Shaping a minibinder against a Rubrobacteraceae response regulatory domain

A tyrosine on one of the target's helices is the landmark of this site, with leucines and acidic residues around it. The target is a response regulatory domain-containing protein from Rubrobacteraceae, and the binder is a helical minibinder of 79 residues. Every structure and binding outcome here is computed, not measured.

Target sequence: MERMEADSKPRVLLANEPRSYRQAIASVLRSLRPELEVKEMEPGALDRELRRSVPQLVICSRATPAVRGTAPAWVELYTDHGPLSSVAIGKETSTVSEIDLADILLIVDRAMAR

Starting binder: MSEKERNREEVRRVALPKLRKVMSGDSDVTEEFIDDLAFLILYNFYGIDIRVIAKMIDDEDETYIEVKERIREYIKENQ

Backbone model:
């Protein structure tokens, strides 16, 4: 378990669309998991941010090759605009049908527990 | 109670502090705050699936706009 007192909070990047949904996820995480550093950004900035610093989790609408190859955990919300979302934690990939905020919170908890 | 059910209940409660902030006249209410609160009202009180809410936002659905306007009217009445 990492040291939370070392100035560094575990980071979650939010780069999903639309912005209002991104904000809602951020609001839920900041309210219910205040120990996390939640950073919202536009999808176009995601790969650059990954090169600067590797987060514990990325939540996005399209998991780029950089996300898939760099992030220890990621969520691709509504893959191909369909009802399924892809979740990767470590080497395990799964799908979630009709993902909601409670699912996202569960995924965050699982990602942080690694 | 399952972990997901516990998380769902916690999420249902996220809107309450934000509503209290609006009711108390806190000066930090931004358009982003209003957007966020409207989303949570649709999710928590209207019971609308988050994918549907995202589409309502993209389409500027009348219900989404109305919820935001009610928040703005309440803010004005409490300033």
């Amino acid at each position: 378990m990492e040291r939370m007192e070392a100035d560094s909070k575990p980071r979650v990047l939010l780069a999903n669309e639309p912005r209002s949904y991104r904000q809602a996820i951020a609001s839920v995480l900041r309210s219910l998991r205040p120990e996390l550093e939640v950073k919202e950004m536009e999808p176009g900035a995601l790969d650059r941010e990954l090169r600067r610093s590797v987060p514990q989790l990325v939540i996005c609408s399209r998991a780029t090759p950089a996300v898939r190859g760099t992030a220890p955990a990621w969520v691709e919300l509504y893959t191909d605009h369909g009802p399924l979302s892809s979740v990767a934690i470590g080497k395990e990939t799964s799908t979630v049908s009709e993902i909601d905020l409670a699912d996202i919170l569960l995924i965050v908890d699982r990602a942080m527990a690694r | 109670m399952s972990e997901k059910e516990r998380n769902r209940e916690e999420v249902r409660r996220v809107a309450l502090p934000k509503l209290r902030k609006v009711m108390s006249g806190d000066s930090d209410v931004t358009e982003e705050f209003i957007d966020d609160l409207a989303f949570l009202i649709l999710y928590n009180f209207y019971g609308i699936d988050i994918r549907v809410i995202a589409k309502m936002i993209d389409d500027e659905d009348e219900t989404y706009i109305e919820v935001k306007e009610r928040i703005r009217e309440y803010i004005k009445e409490n300033q």

The binder's first helix lies along target L32 and the stretch from D100 to L106. Its second crosses target Q23 and A24, and its third meets target P18 and that tyrosine, Y21. Each round makes one mutation in the binder and compares the result with the reference, the best design so far.

Round 1. Does K18->A damage the interface?

Prediction: Yes, binding likely suffers, and the starting design remains the reference. Binder K18, in the first helix, hydrogen bonds to target S27. Alanine has neither the reach nor the donor group for that bond, which may be why the variant cannot be placed reliably.

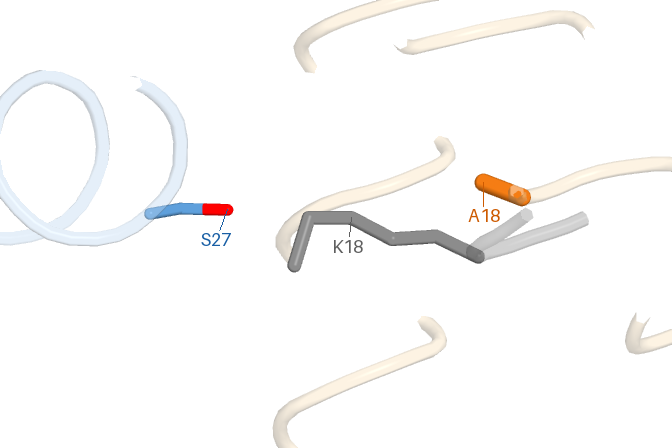
K18->A beside target S27, with the old side chain gray, the new one orange and target residues blue. Here and below, any dashes link polar atoms that lie close in one sampled model; the discussion ignores those that don't recur across predictions.

Round 2. Is the D58->F version a better binder than the reference?

Prediction: No, it is a poorer binder and is dropped. Binder D58, in the third helix, only grazes target P18. With phenylalanine the binding mode becomes uncertain, perhaps because a large hydrophobic ring suits this edge of the interface badly.

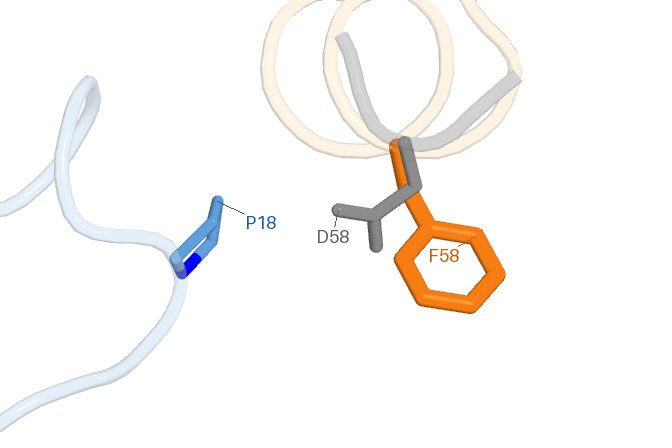
D58->F near target P18, with the variant overlaid on the earlier pose.

Round 3. How does D58->E alter the interaction?

Prediction: It enhances it, and this variant becomes the reference. Glutamate keeps the negative charge and adds one carbon. It still only brushes target P18, though neighboring binder I57 now rests against that proline. The benefit may be indirect, since glutamate generally favors helices more than aspartate does.

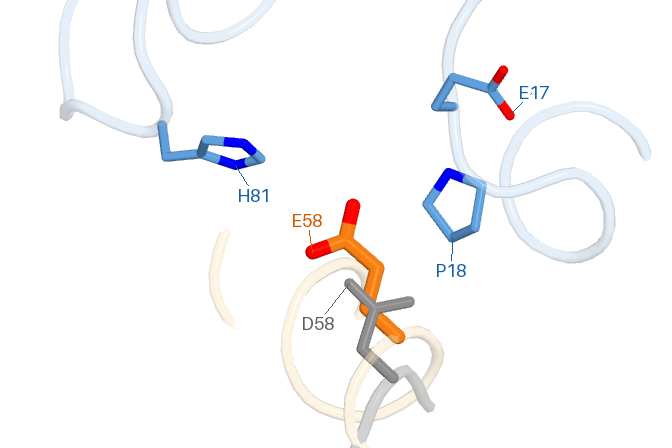
D58->E with target E17, P18 and H81.

Round 4. Would E10->Q tighten or loosen the grip on the target?

Prediction: Tighten it considerably, so the mutation joins D58->E in the reference. Binder E10, in the first helix, lies against target L32 and forms a salt bridge with R33. Glutamine keeps the L32 contact and hydrogen bonds to R33 instead. Elsewhere, binder D35 gains a hydrogen bond to target S20, while binder D36 loses one to S27. A neutral amide may be cheaper to bury beside a leucine, though the contacts alone do not explain so large a gain.

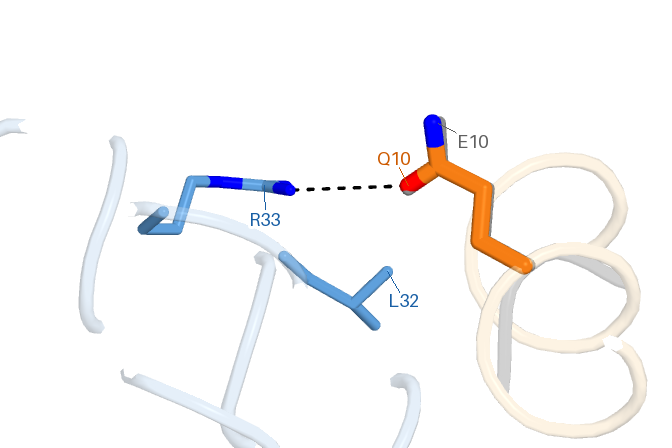
E10->Q with target L32 and R33.

Round 5. If we make I50->L, do we lose affinity?

Prediction: No, we gain it, and the reference now carries I50->L too. In the third helix, both residues touch target Y21, D100 and L101 and make a backbone hydrogen bond with Y21. Leucine gives up contact with target Y78, but binder R51 gains a backbone hydrogen bond there and binder I53 reaches Y21. Although some other contacts disappear, moving the side chain's branch point seems to seat the helix better.

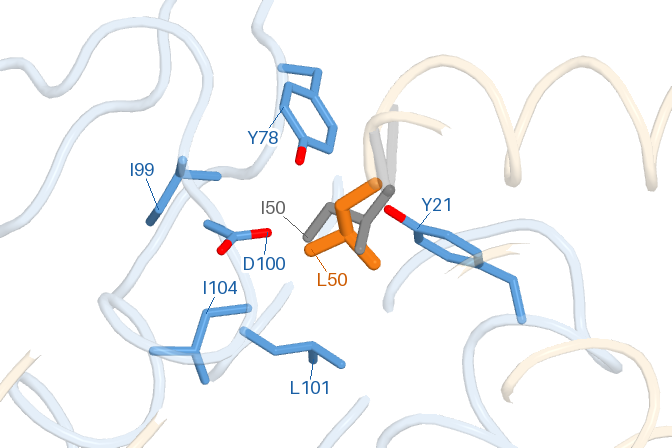
I50->L among target Y21, Y78, I99, D100, L101 and I104.

Round 6. Does V11->F harm the interface?

Prediction: Yes, binding likely suffers badly, and valine stays. Binder V11, in the first helix, sits against target L101. Phenylalanine is also hydrophobic but much larger, and no dependable complex emerges. The space probably cannot hold a ring.

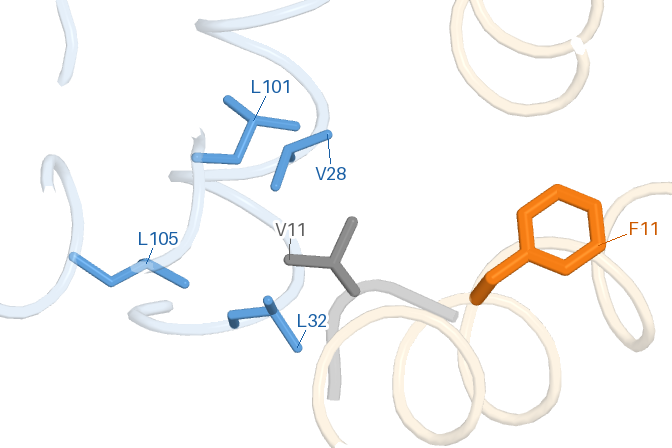
V11->F overlaid on the earlier pose, with target V28, L32, L101 and L105.

Round 7. Does the N7->Y version bind better than the reference?

Prediction: No, it is a far poorer binder and is set aside. Binder N7, in the first helix, touches target A102 and L105 and hydrogen bonds to R33 and the backbone of A102. Tyrosine extends to target L106 and bonds to D109, but forfeits both original hydrogen bonds. The compact amide's bridging role appears to be worth more than the added surface.

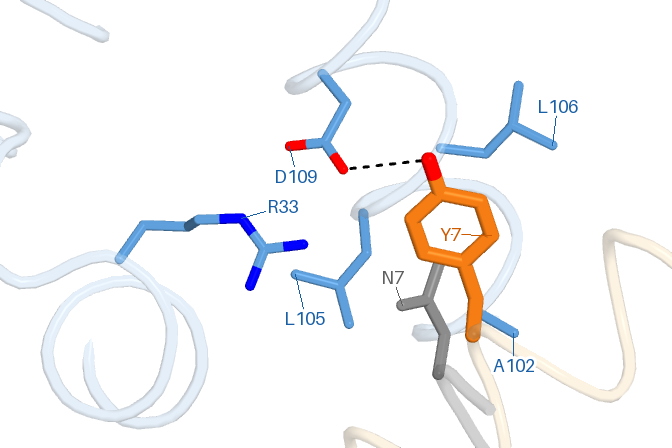
N7->Y with target R33, A102, L105, L106 and D109.

Round 8. What does K4->N do to the interaction?

Prediction: It diminishes it greatly, so lysine stays. Binder K4, early in the first helix, lies across target A102 and L106 and forms a salt bridge with D103. Short, neutral asparagine offers neither the long carbon chain nor the charge, which plausibly explains why the variant finds no convincing position.

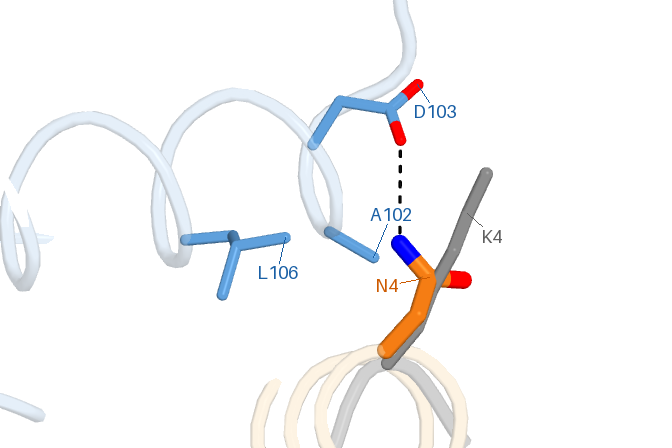
K4->N with target A102, D103 and L106.

Round 9. Would Y43->Q strengthen or weaken the hold?

Prediction: Weaken it sharply, and the reference stands. Binder Y43, in the second helix, rests on target D100 and L101 and hydrogen bonds to D100. With glutamine the arrangement of the complex is in doubt. Glutamine can also form hydrogen bonds, so the ring's surface and reach are probably what is missed.

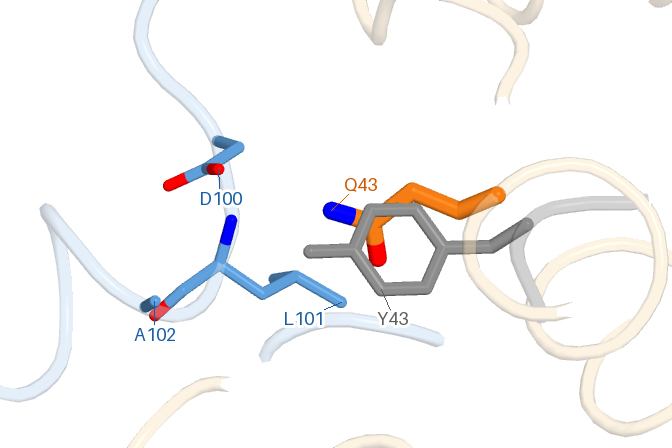
Y43->Q with target D100, L101 and A102.

Round 10. Does E32->K cost affinity?

Prediction: No, affinity is about the same, and the reference keeps glutamate. Either residue at this second-helix position touches target Q23 and makes a backbone hydrogen bond with it, an interaction that presumably cares little about charge. Lysine comes near the positive target R30, and the bond from binder K18 to target S27 disappears, with no evident net penalty. That bond alone may therefore not explain round 1.

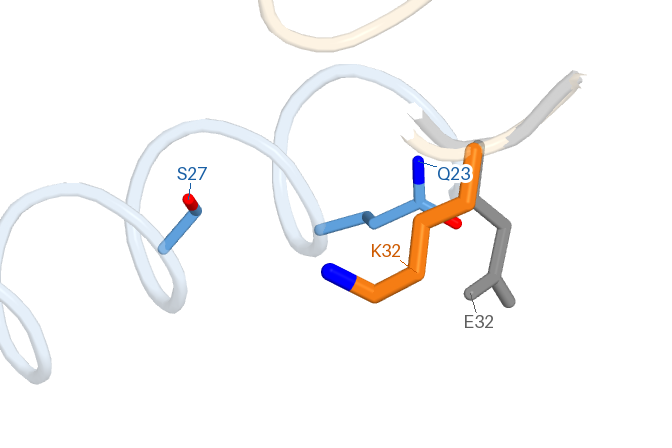
E32->K with target Q23 and S27.

Round 11. Is Q10->P damaging to the interface?

Prediction: Yes, binding likely suffers severely, so glutamine stays. Binder Q10 touches target L32 and hydrogen bonds to R33, whereas the proline variant has no trustworthy placement. Proline's side chain cannot make that bond, and its missing backbone NH probably disrupts the first helix.

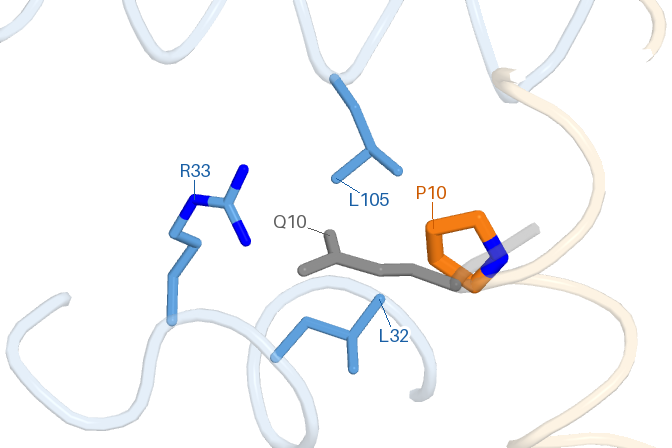
Q10->P with target L32, R33 and L105.

Round 12. Is the L50->W version the better binder?

Prediction: No, it is much poorer, and leucine stays. Tryptophan still touches target Y21, D100 and L101, adds I25 and I99, and bonds to the I99 backbone. However, the backbone hydrogen bond with Y21 goes, as do the bonds from binder N7, K18 and E32 to target R33, S27 and Q23. The bulky ring seems to fill its own niche at the expense of the wider fit.

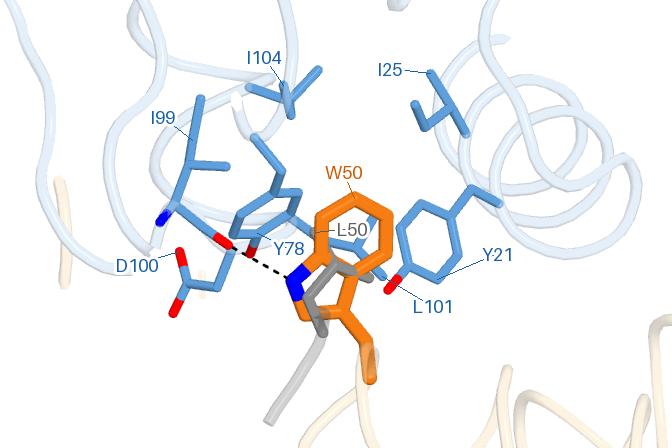
L50->W among target Y21, I25, Y78, I99, D100, L101 and I104.

Round 13. How does R51->Y change the interaction?

Prediction: It is strongly diminished, and the mutation is discarded. Binder R51, in the third helix, leans on target Y78 and forms a salt bridge with E98. Tyrosine keeps the Y78 contacts, touches G82 and bonds to the H81 backbone, but cannot pair charges with E98. Binder I53 also leaves target Y21. These losses apparently outweigh the additions.

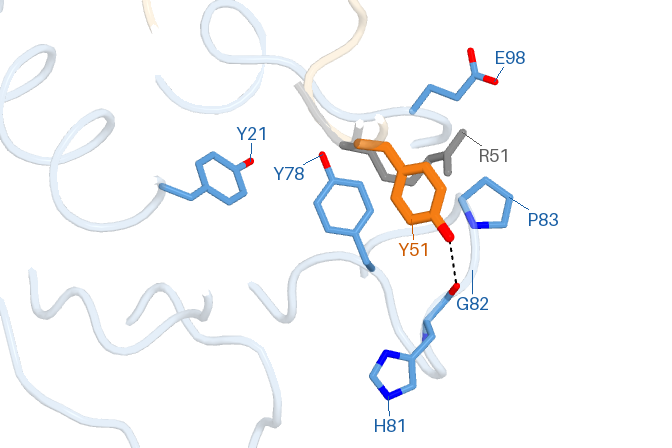
R51->Y with target Y21, Y78, H81, G82, P83 and E98.

Round 14. Would I57->L tighten or loosen the grip?

Prediction: Loosen it markedly, so isoleucine stays. Binder I57, in the third helix, spans target P18 and Y21. Leucine keeps Y21 but trades P18 for S20, and binder I53 loses its Y21 contact. The swap that helps at position 50 hurts here, suggesting that shape matters even at equal size.

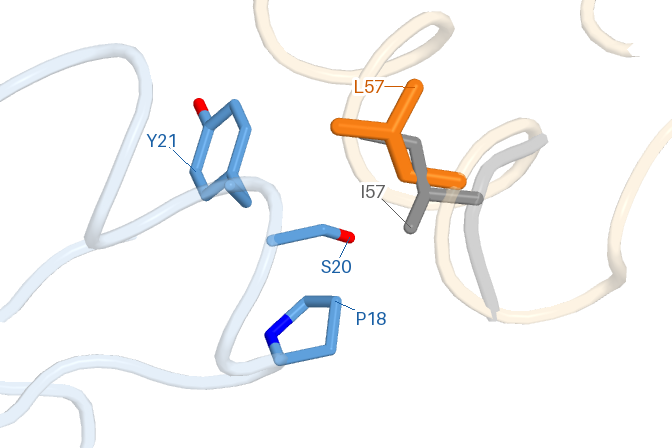
I57->L with target P18, S20 and Y21.

Round 15. If we make F39->M, do we lose affinity?

Prediction: Yes, affinity falls steeply, and the reference is unchanged. Binder F39, in the second helix, contacts target Y21, A24 and L101, linking both sides of the site. Methionine leaves the binding mode unresolved, perhaps because a flexible chain cannot replace a broad, rigid ring.

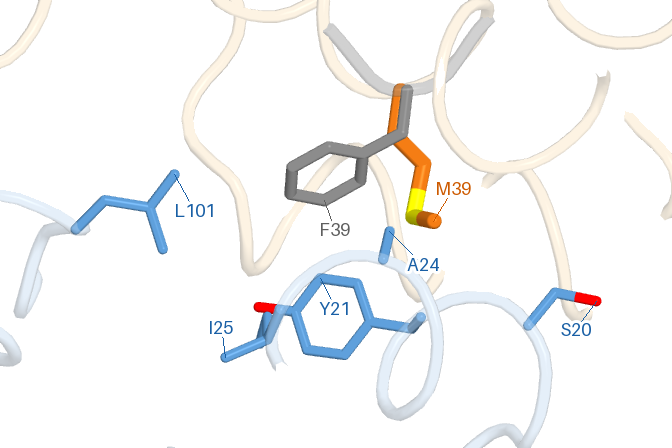
F39->M overlaid on the earlier pose, with target S20, Y21, A24, I25 and L101.

Round 16. Does I57->V hurt the interface?

Prediction: Yes, binding likely suffers greatly, and the variant is dropped. Valine branches like isoleucine but is one carbon shorter, and the model cannot settle on a position for this binder. Together with round 14, this suggests that spanning target P18 and Y21 takes both isoleucine's length and its branching.

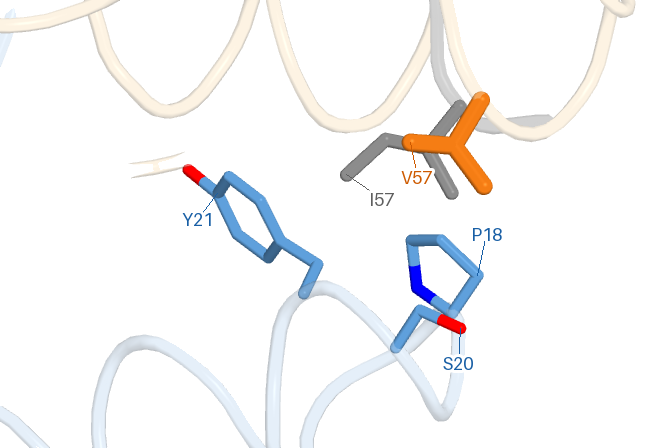
I57->V overlaid on the earlier pose, with target P18, S20 and Y21.

Round 17. Does the F39->L version outdo the reference?

Prediction: No, it is a far poorer binder, and phenylalanine stays. Leucine retains target A24 but loses Y21 and L101. The binder shifts, bringing its D49 near the like-charged target D100 and breaking its hydrogen bonds from K18 to S27 and from E32 to Q23. As with methionine, hydrophobicity without the ring appears insufficient.

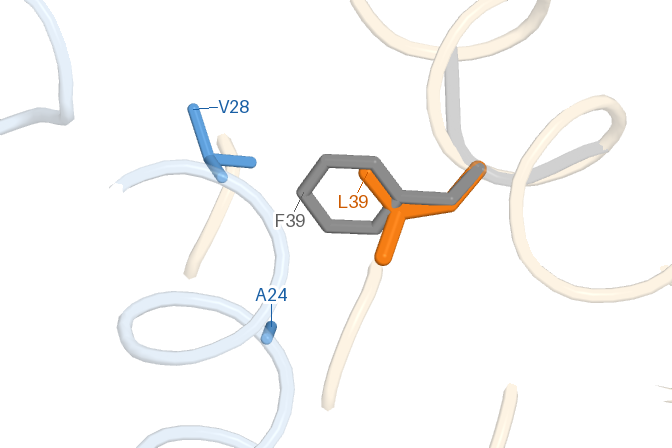
F39->L with target A24 and V28, showing the old binder overlaid on the new pose.

The best design comes from round 5 and carries D58->E, E10->Q and I50->L. It is predicted to bind far better than the start, and its interface is modelled with confidence.

Final binder: MSEKERNREQVRRVALPKLRKVMSGDSDVTEEFIDDLAFLILYNFYGIDLRVIAKMIEDEDETYIEVKERIREYIKENQ

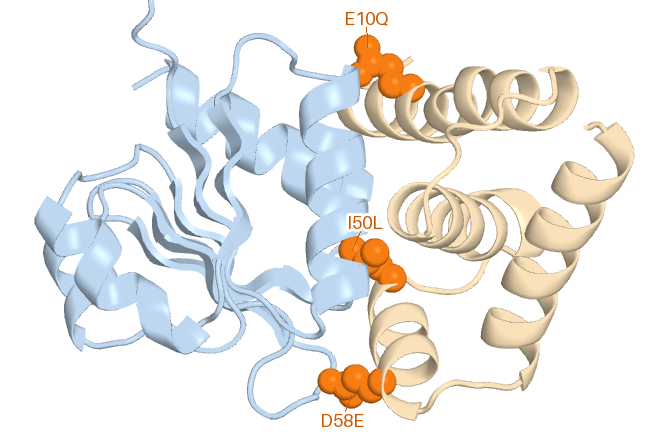
The final complex, with the target pale blue, the binder pale orange and the side chains that differ from the start as orange spheres.

The predictions favor a closely fitted hydrophobic center around target Y21 and L101. On the binder, that means aromatic rings at F39 and Y43, a small valine at 11, leucine at 50 and isoleucine at 57.

Around that center, they favor positive side chains at binder K4 and R51, facing target D103 and E98, and neutral amides at binder N7 and Q10, facing target R33. Lysine is preferred to alanine at binder position 18 and glutamate does best of the residues tried at 58, while 32 accepts either charge.

The predictions argue against new aromatic bulk at binder positions 7, 11, 50, 51 and 58, proline within the first helix, and trimming the central side chains. Extra contacts at one position are no guarantee of better predicted binding when they displace interactions already in place.